Reading a binding site on a plasmid stabilization protein, one replacement at a time

D18 is the residue to find first: an acid on a helix of the target, with a negative charge that a binder can meet with a hydrogen bond or a positive partner. The target is a plasmid stabilization system family protein from the Brucella/Ochrobactrum group, and the sequence may be one domain of it. Around D18 lies a mostly greasy helical surface (A11, L13, I14, A28, L29, I32), edged by the loop T2 to R6 and by two charged strand residues, R78 and E80.

The target sequence: MTPFIRPAAQADLIEIGDYIAIDNPDRALSFIAEFKALIFSAIAVRPDSFPARPDLGEGLRVARHHRYLVFFTHNAERIEVLRILHGARDLQSILN

The binder is a minibinder of 81 residues. Its first loop runs along the target's T2 to R6 loop, its helix 1 crosses the greasy helices, and its helix 3 adds a few more side chains near A11 and I14.

The starting binder sequence: QKVMKDIPIDKFDKFFYLYINFRRYYRRRRRGGRRGASAAEEAAEFLAEFRATNDDDDDDDDFFFEFLPFFSFVFPRFRAQ

Folding the sequences together gives this model.
Amino acid sequence: MTPFIRPAAQADLIEIGDYIAIDNPDRALSFIAEFKALIFSAIAVRPDSFPARPDLGEGLRVARHHRYLVFFTHNAERIEVLRILHGARDLQSILN
Amino acid sequence: QKVMKDIPIDKFDKFFYLYINFRRYYRRRRRGGRRGASAAEEAAEFLAEFRATNDDDDDDDDFFFEFLPFFSFVFPRFRAQ
């Protein structure tokens, strides 16, 4: 089952990639590929093994990659990545 | 949402690869003193050249329909750098 990326998470990844690509386009590519690997190899395989964050949203779970948090939900049909945010940001304000 | 849709992570990876290569293409052309071309013209030239040399299978209409809105969303912020 291929996980899906919602528009807000797409924008989050672009912002991250833009920042890295200023000086290192190849690293921007590899860093985004690391998110893809996390999503395919860990989240899609065992989505229920990741901590739930119902305080931030119903059904919401989180996985960490470096300083970033990958927020996702899942159901019987698919896994959806909703946001990818730097861990230092005000998550309550953003995810509300 | 209506501007962009949920996409599979595999398709996003391809969009992102195209976008980063477009950034490299655009910077190289600007370094060479190329000016006057709009963002849309530069994107069309890049896509035509990229398809001729890097496409690994025939693309369907869905891929291009989805990439163009994606590009329109990201290109203005890149150009502001």

Every structure and every verdict here comes from computed predictions, not from measurement, so whether any design really binds is unknown. Each design changes the best one so far, called the reference, and replaces it only if it is predicted to be better.

What happens if the binder's first loop loses its proline, P8->G? In the reference, P8 packs against the target's T2 and F4. The replacement is predicted to be very harmful, and the reference stays. The model finds no reliable placement for this design, so there are no new contacts to read. Glycine has no side chain to cover T2 and F4, which probably matters here.

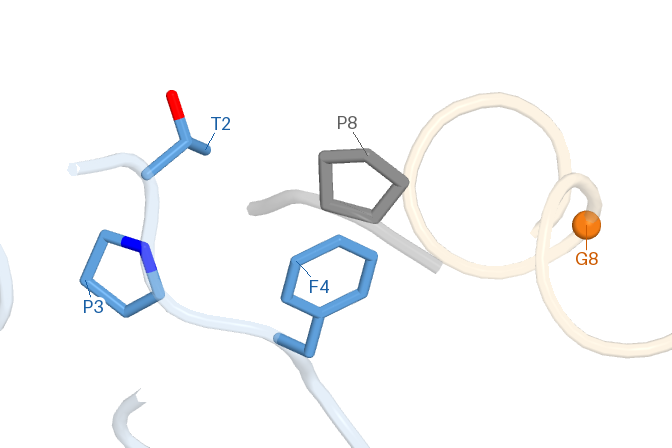
Close-up of P8->G laid onto the earlier design's pose, with the old side chain gray, the new one orange and the target's T2, P3 and F4 blue. In every panel, a dashed line is a polar contact in that particular model; the description keeps to bonds found in a majority of the models.

Can the binder take F12->N + R24->K + F70->W + Q81->V? On helix 1, F12 packs on the target's Q10, L13, I14 and I32, while R24 packs on P25 and pairs with the acid D26. F70, on helix 3, covers I14, and Q81 only grazes D18 and I22. Together the four are expected to hurt badly, so the reference is unchanged. The predicted pose is too uncertain to show new contacts. Polar N12 among greasy neighbors is a likely contributor, but the design cannot separate the four.

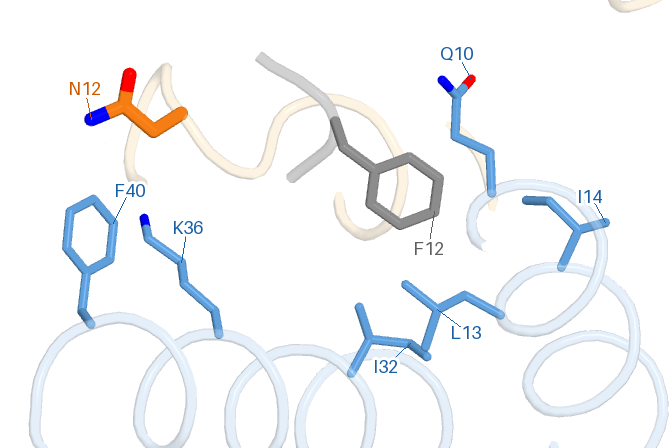
Close-up of F12->N laid onto the earlier design's pose, with the target's Q10, L13, I14, I32, K36 and F40.

What does D6->N + P8->L + R23->K + Q81->R do? D6, in the first loop, touches the target's F4 and R6 and forms a salt bridge with R78, though it also sits near the like-charged E80. P8 packs on T2 and F4, R23 on helix 1 pairs with D18, and Q81 makes only slight contact. This set is predicted to be severely harmful; the reference holds. No trustworthy interface emerges. N6 has no charge to offer R78, which may be part of the trouble.

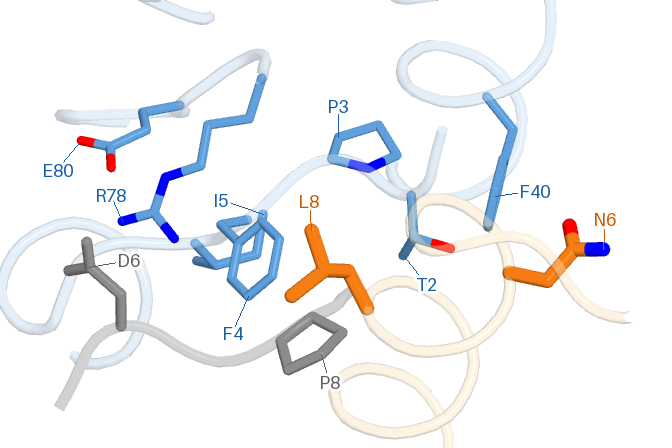
Close-up of D6->N and P8->L laid onto the earlier design's pose, with the target's T2, P3, F4, I5, F40, R78 and E80.

Would D6->K + F12->Y + F70->H + F73->L suit the site? D6 is the partner of the target's R78, F12 fills the space among Q10, L13, I14 and I32, and on helix 3 F70 packs on I14 and F73 on A11. The combination is expected to hurt a great deal, and the reference remains. Again the model cannot settle how the two proteins meet. K6 would set a positive charge near the positive R78, a plausible but unisolated cause.

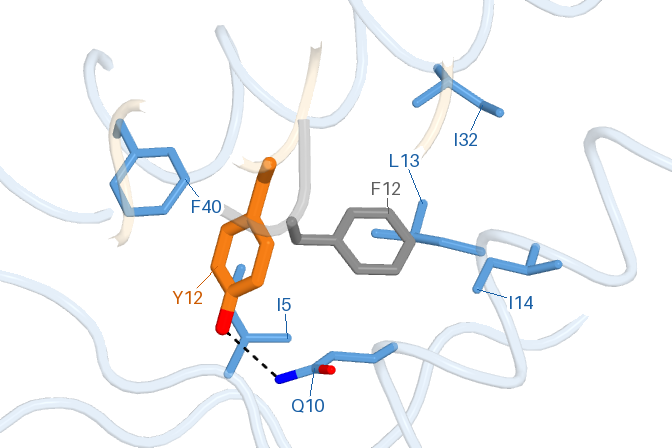
Close-up of F12->Y, with the target's I5, Q10, L13, I14, I32 and F40.

Does a change away from the interface matter, as in D62->E? D62 sits on helix 3 and has no steady contact with the target. The replacement is predicted to be helpful, by a plain margin, and this design becomes the reference. E62 makes no steady contact with the target either. Both side chains are acidic, and the contacts do not explain the gain.

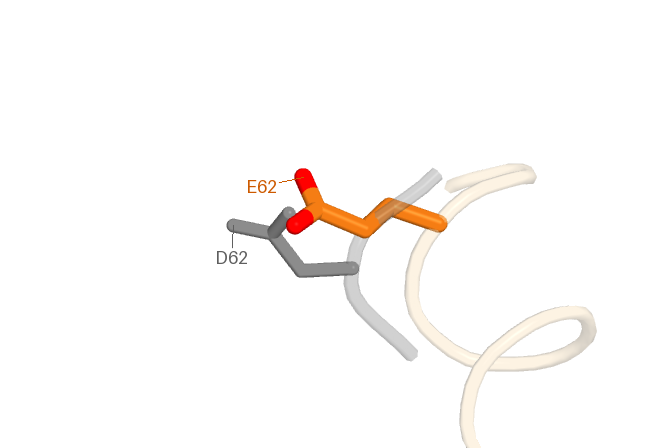
Close-up of D62->E, the old binder laid onto the new pose, with no target residue close enough to be drawn.

How does helix 1 respond to I9->L + D10->L + I20->V + R23->E? I9 packs on the target's P3, I5, K36, I39 and F40, and its backbone bonds to that of P3. D10 lightly touches T2 and K36, I20 packs on P25 and L29, and R23 pairs with D18. The set is predicted to be strongly harmful, leaving the reference in place. Its contacts cannot be read with any confidence. E23 would bring a negative charge toward the negative D18, a likely penalty, though three other edits came with it.

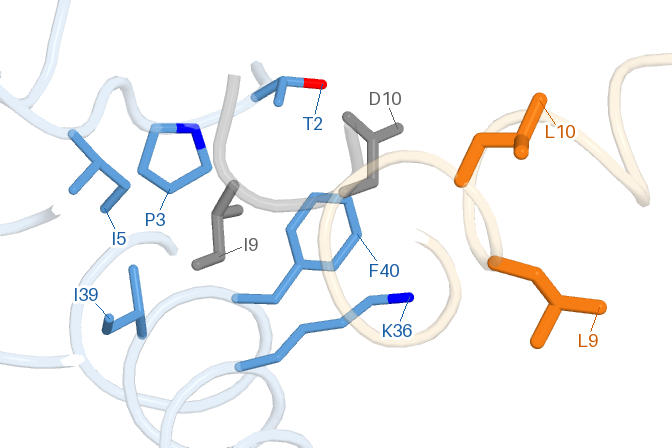
Close-up of I9->L and D10->L laid onto the earlier design's pose, with the target's T2, P3, I5, K36, I39 and F40.

And K5->R + F12->K + F73->Y + R77->M? K5, in the first loop, uses its backbone to hydrogen-bond with the target's Q10. F12 packs on Q10, L13, I14 and I32, F73 on A11 and I14, and R77, also on helix 3, forms a salt bridge with D18. These edits are expected to hurt badly; the reference is kept. The prediction gives no dependable pose. A charged K12 among L13, I14 and I32 probably counts against the design, but its share is unknown.

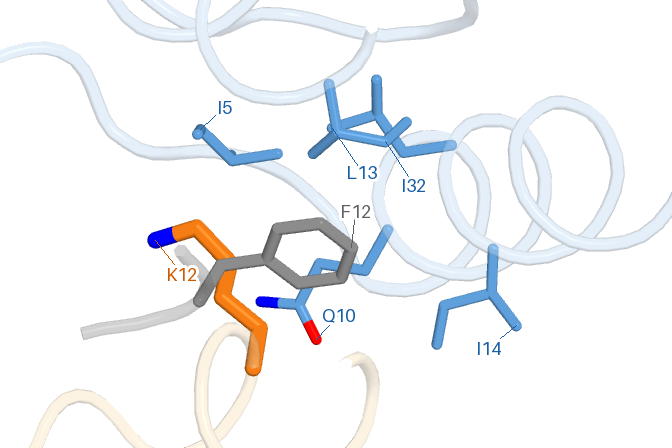
Close-up of F12->K, with the target's I5, Q10, L13, I14 and I32.

What follows from D6->N + P8->S + D13->N + R29->L? D6 contacts the target's F4 and R6 and pairs with R78, P8 packs on F4, and D13 on helix 1 packs on K36 and forms a salt bridge with it. R29, in a loop, has no steady target contact. The result is predicted to be very harmful, and the reference does not change. No clear arrangement at the interface is recovered. Two acids that face positive target residues become neutral, which may weaken the attraction.

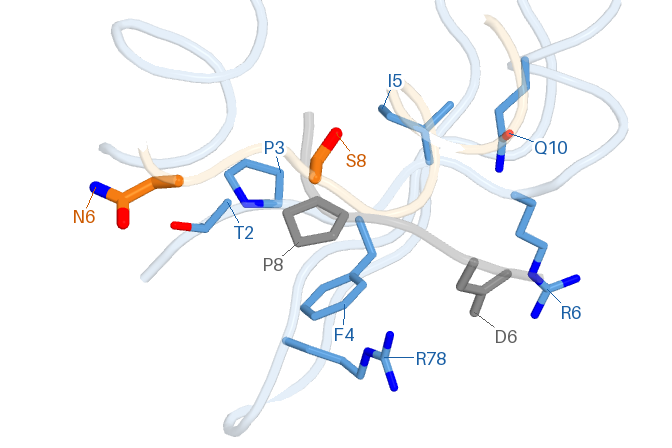
Close-up of D6->N and P8->S laid onto the earlier design's pose, with the target's T2, P3, F4, I5, R6, Q10 and R78.

Is a negative charge at position 6 enough, whatever its reach? D6->E tests this alone, at the loop residue that touches the target's F4 and R6 and pairs with R78. The replacement is expected to hurt severely, so the reference stays. The model offers no firm pose for E6. The charge is the same and the side chain is longer, so size is the likeliest difference.

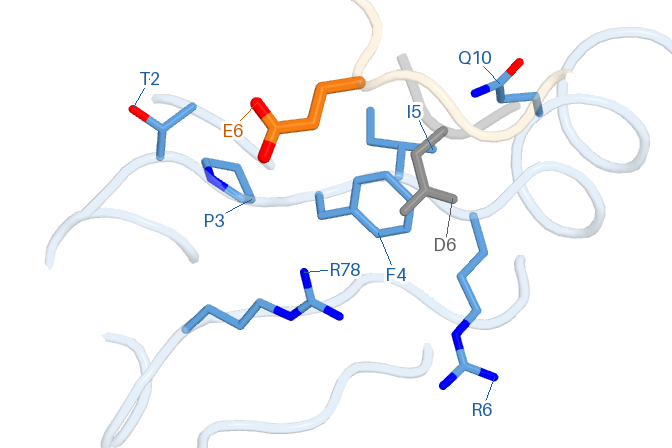
Close-up of D6->E, with the target's T2, P3, F4, I5, R6, Q10 and R78.

Could larger or greasier side chains serve, as in I9->L + R23->W + F73->Q + R77->I? I9 covers the target's P3, I5, K36, I39 and F40, R23 and R77 both pair with D18, and F73 packs on A11 and I14. The design is predicted to be highly harmful, and the reference survives. Its new contacts stay unresolved. Losing both positive partners of D18 is a reasonable suspect, not a proven one.

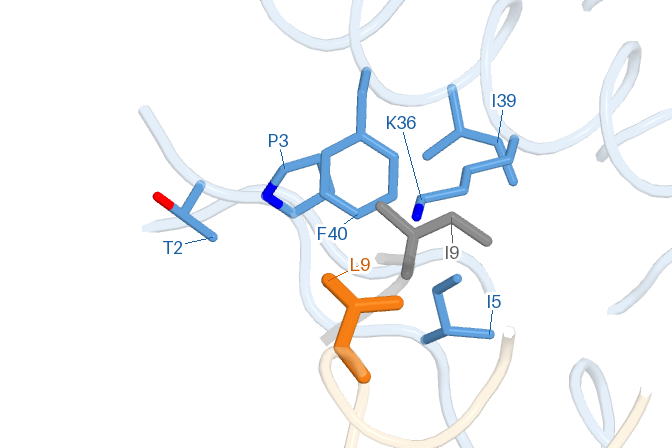
Close-up of I9->L, with the target's T2, P3, I5, K36, I39 and F40.

What does I7->K + I9->V + D10->E + R24->T change? I7, in the first loop, pairs backbone to backbone with the target's I5 and packs on Q10. I9 sits among P3, I5, K36, I39 and F40, D10 lightly touches T2 and K36, and R24 pairs with D26. Together they are expected to be very damaging; the reference carries on. The pose is again too doubtful to interpret. T24 cannot replace the positive charge facing D26, one possible reason among four edits.

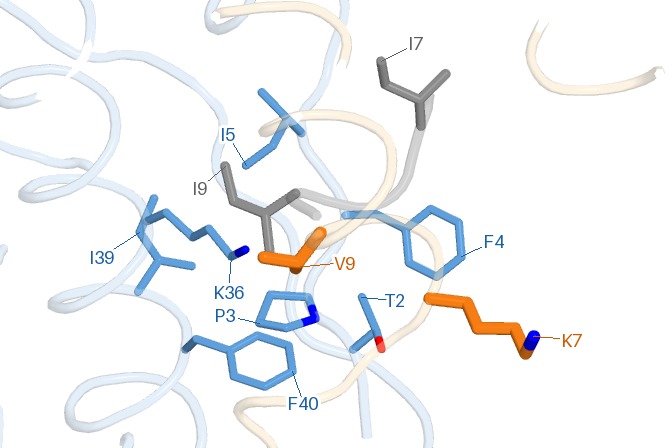
Close-up of I9->V and I7->K laid onto the earlier design's pose, with the target's T2, P3, F4, I5, K36, I39 and F40.

Can an aromatic ring stand in for a flexible greasy chain, M4->F? M4 lies in the first loop and packs on the target's P7 and Q10. Made alone, the replacement is predicted to be strongly harmful, and the reference is retained. No believable placement appears. F4 is still greasy, so its bulkier, stiffer shape is the more likely problem.

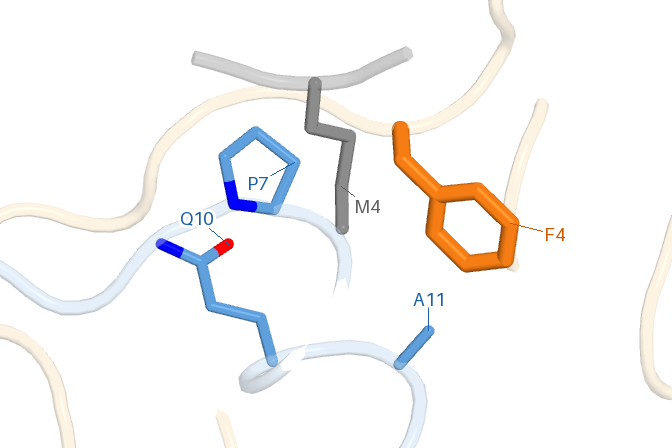
Close-up of M4->F, with the target's P7, Q10 and A11.

How about I7->W + F12->W + F70->L + V74->I? I7 bonds through its backbone to the target's I5 and packs on Q10, F12 packs on Q10, L13, I14 and I32, and F70 and V74, both on helix 3, pack on I14. The set is expected to hurt badly, with the reference left standing. Nothing certain can be said of its contacts. Every new side chain is largely greasy, so a poor match in size is a fair guess.

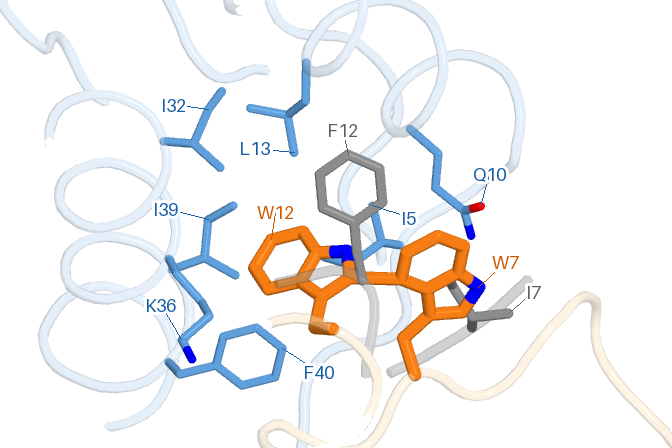
Close-up of F12->W and I7->W, with the target's I5, Q10, L13, I32, K36, I39 and F40.

What of I7->T + D13->V + F16->Y + Y25->F? I7 has the contacts just described, and D13 packs on and pairs with the target's K36. F16, on helix 1, packs on G17, A28, L29 and I32, while Y25 has no steady target contact. The four are predicted to be helpful, plainly so, and this design becomes the reference. T7 keeps the backbone bond to I5 and gains a hydrogen bond to Q10. Y16 keeps its packing and adds a hydrogen bond to the backbone of G17. V13 still packs on K36 but loses the salt bridge, F25 touches nothing steadily, and F12 and I20 each give up a packing contact, with I32 and L29. The added polar bonds may outweigh these losses, though no edit can be credited alone.

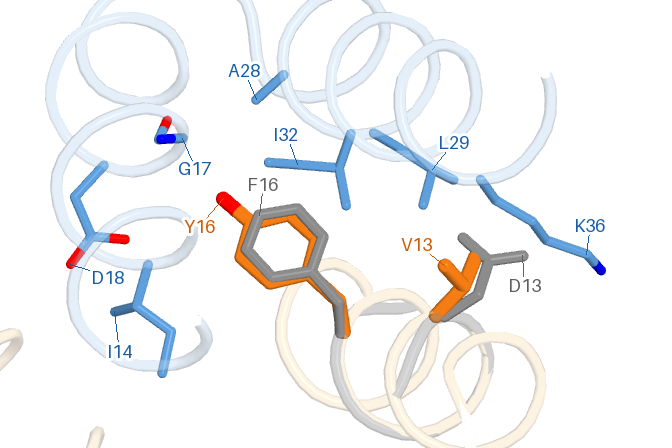
Close-up of F16->Y and D13->V, with the target's I14, G17, D18, A28, L29, I32 and K36.

Is a hydrogen bond to D18 all that position 19 needs, as Y19->H asks? Y19, on helix 1, both hydrogen-bonds to the target's D18 and packs on it. The replacement is expected to be very harmful, and the reference keeps its place. H19 retains the hydrogen bond but not the packing. Nearby, Y16 gains hydrogen bonds to D18 and I20 packs on L29 again. The smaller ring covering less of D18 may contribute, but the contacts do not fully account for so large a drop.

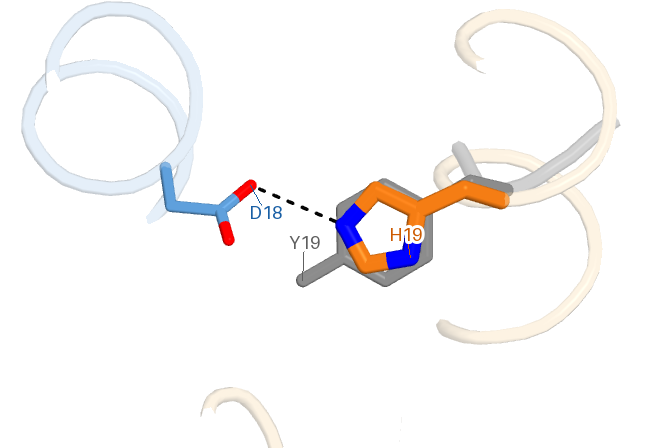
Close-up of Y19->H, with the target's D18.

Does S72->A register at all? S72 is on helix 3, without steady contact to the target. The replacement is predicted to be harmless: the design ranks about level with the reference, which is not replaced. A72 touches nothing steadily either. Elsewhere Q81 gains a hydrogen bond to the target's D18 and D6 stops packing on R6, small shifts that fit a near tie.

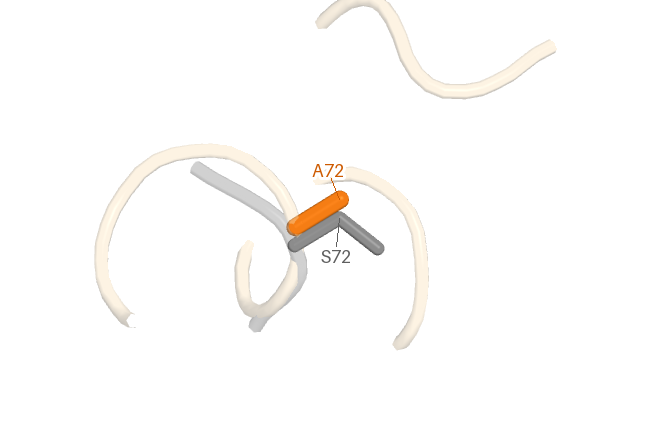
Close-up of S72->A, with no target residue close enough to be drawn.

What does M4->F + T7->S + F70->W + Q81->N bring? M4 packs on the target's P7 and Q10, T7 bonds to the backbone of I5 and to Q10, F70 packs on I14, and Q81 grazes I22. The design is predicted to be severely harmful, so the reference stands. F4 and W70 keep the old packing, and W70 adds a hydrogen bond to Q10. S7 keeps the I5 bond but loses the one to Q10, N81 touches nothing steadily, and I20 regains L29. D6 no longer packs on F4, and F73 leaves A11 and I14. That lost greasy contact probably hurts, but its source among the edits is unclear.

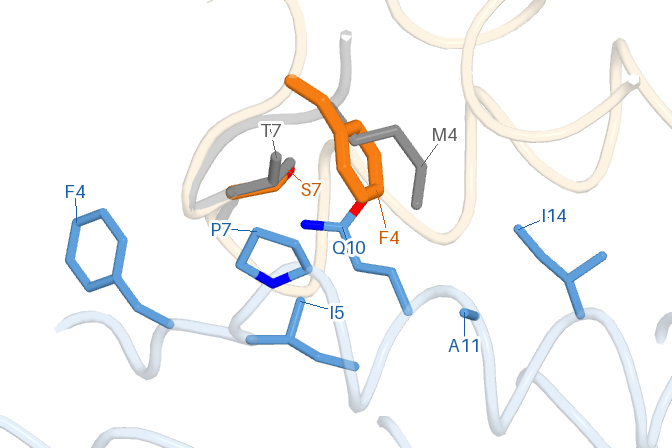
Close-up of T7->S and M4->F, with the target's F4, I5, P7, Q10, A11 and I14.

The best design overall is therefore the one carrying D62->E + I7->T + D13->V + F16->Y + Y25->F, predicted to be far better than the starting binder, with a confidently modelled interface.

The final binder sequence: QKVMKDTPIDKFVKFYYLYINFRRFYRRRRRGGRRGASAAEEAAEFLAEFRATNDDDDDDDEFFFEFLPFFSFVFPRFRAQ

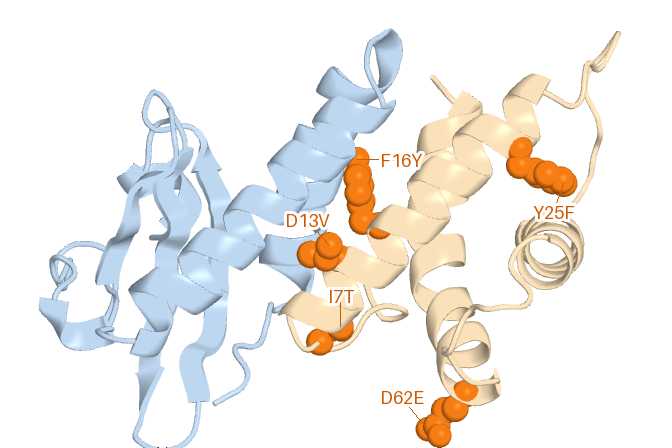
The whole final complex, with the target pale blue, the binder pale orange and the side chains that differ from the start shown as orange spheres.

What, then, does this target want from a binder? The clearest lessons come from edits made alone. In the first loop, the predictions favor M at position 4 over F, beside the target's P7 and Q10; P at position 8 over G, against T2 and F4; and D at position 6 over E, facing R78. A negative charge at position 6 is not sufficient, and length seems to matter too. On helix 1, they favor Y at position 19 over H, packed on D18 as well as bonded to it.

Other lessons are softer, because the edits came in groups. I9 and F12 form the greasy center, and every design that replaces either one falls far behind, whether the newcomer is polar or greasy. Keeping them is the safer reading, as it is for F70 and F73 on helix 3, near A11 and I14. R23 and R24 give positive charge to D18 and D26. Designs that change them also fail, even with K, so the arginines look worth keeping, though their own weight is untested.

Some positions allow more. T at position 7, V at 13 and Y at 16 belong to a favored set, which suggests that a small polar side chain near Q10, a greasy one beside K36 and an aromatic with a hydroxyl near G17 are all acceptable. Away from the contacts, D62->E is expected to help and S72->A to change little, so the surface facing away from the target deserves testing too. What the predictions advise against is disturbing the first loop or the greasy center, even with side chains that look similar.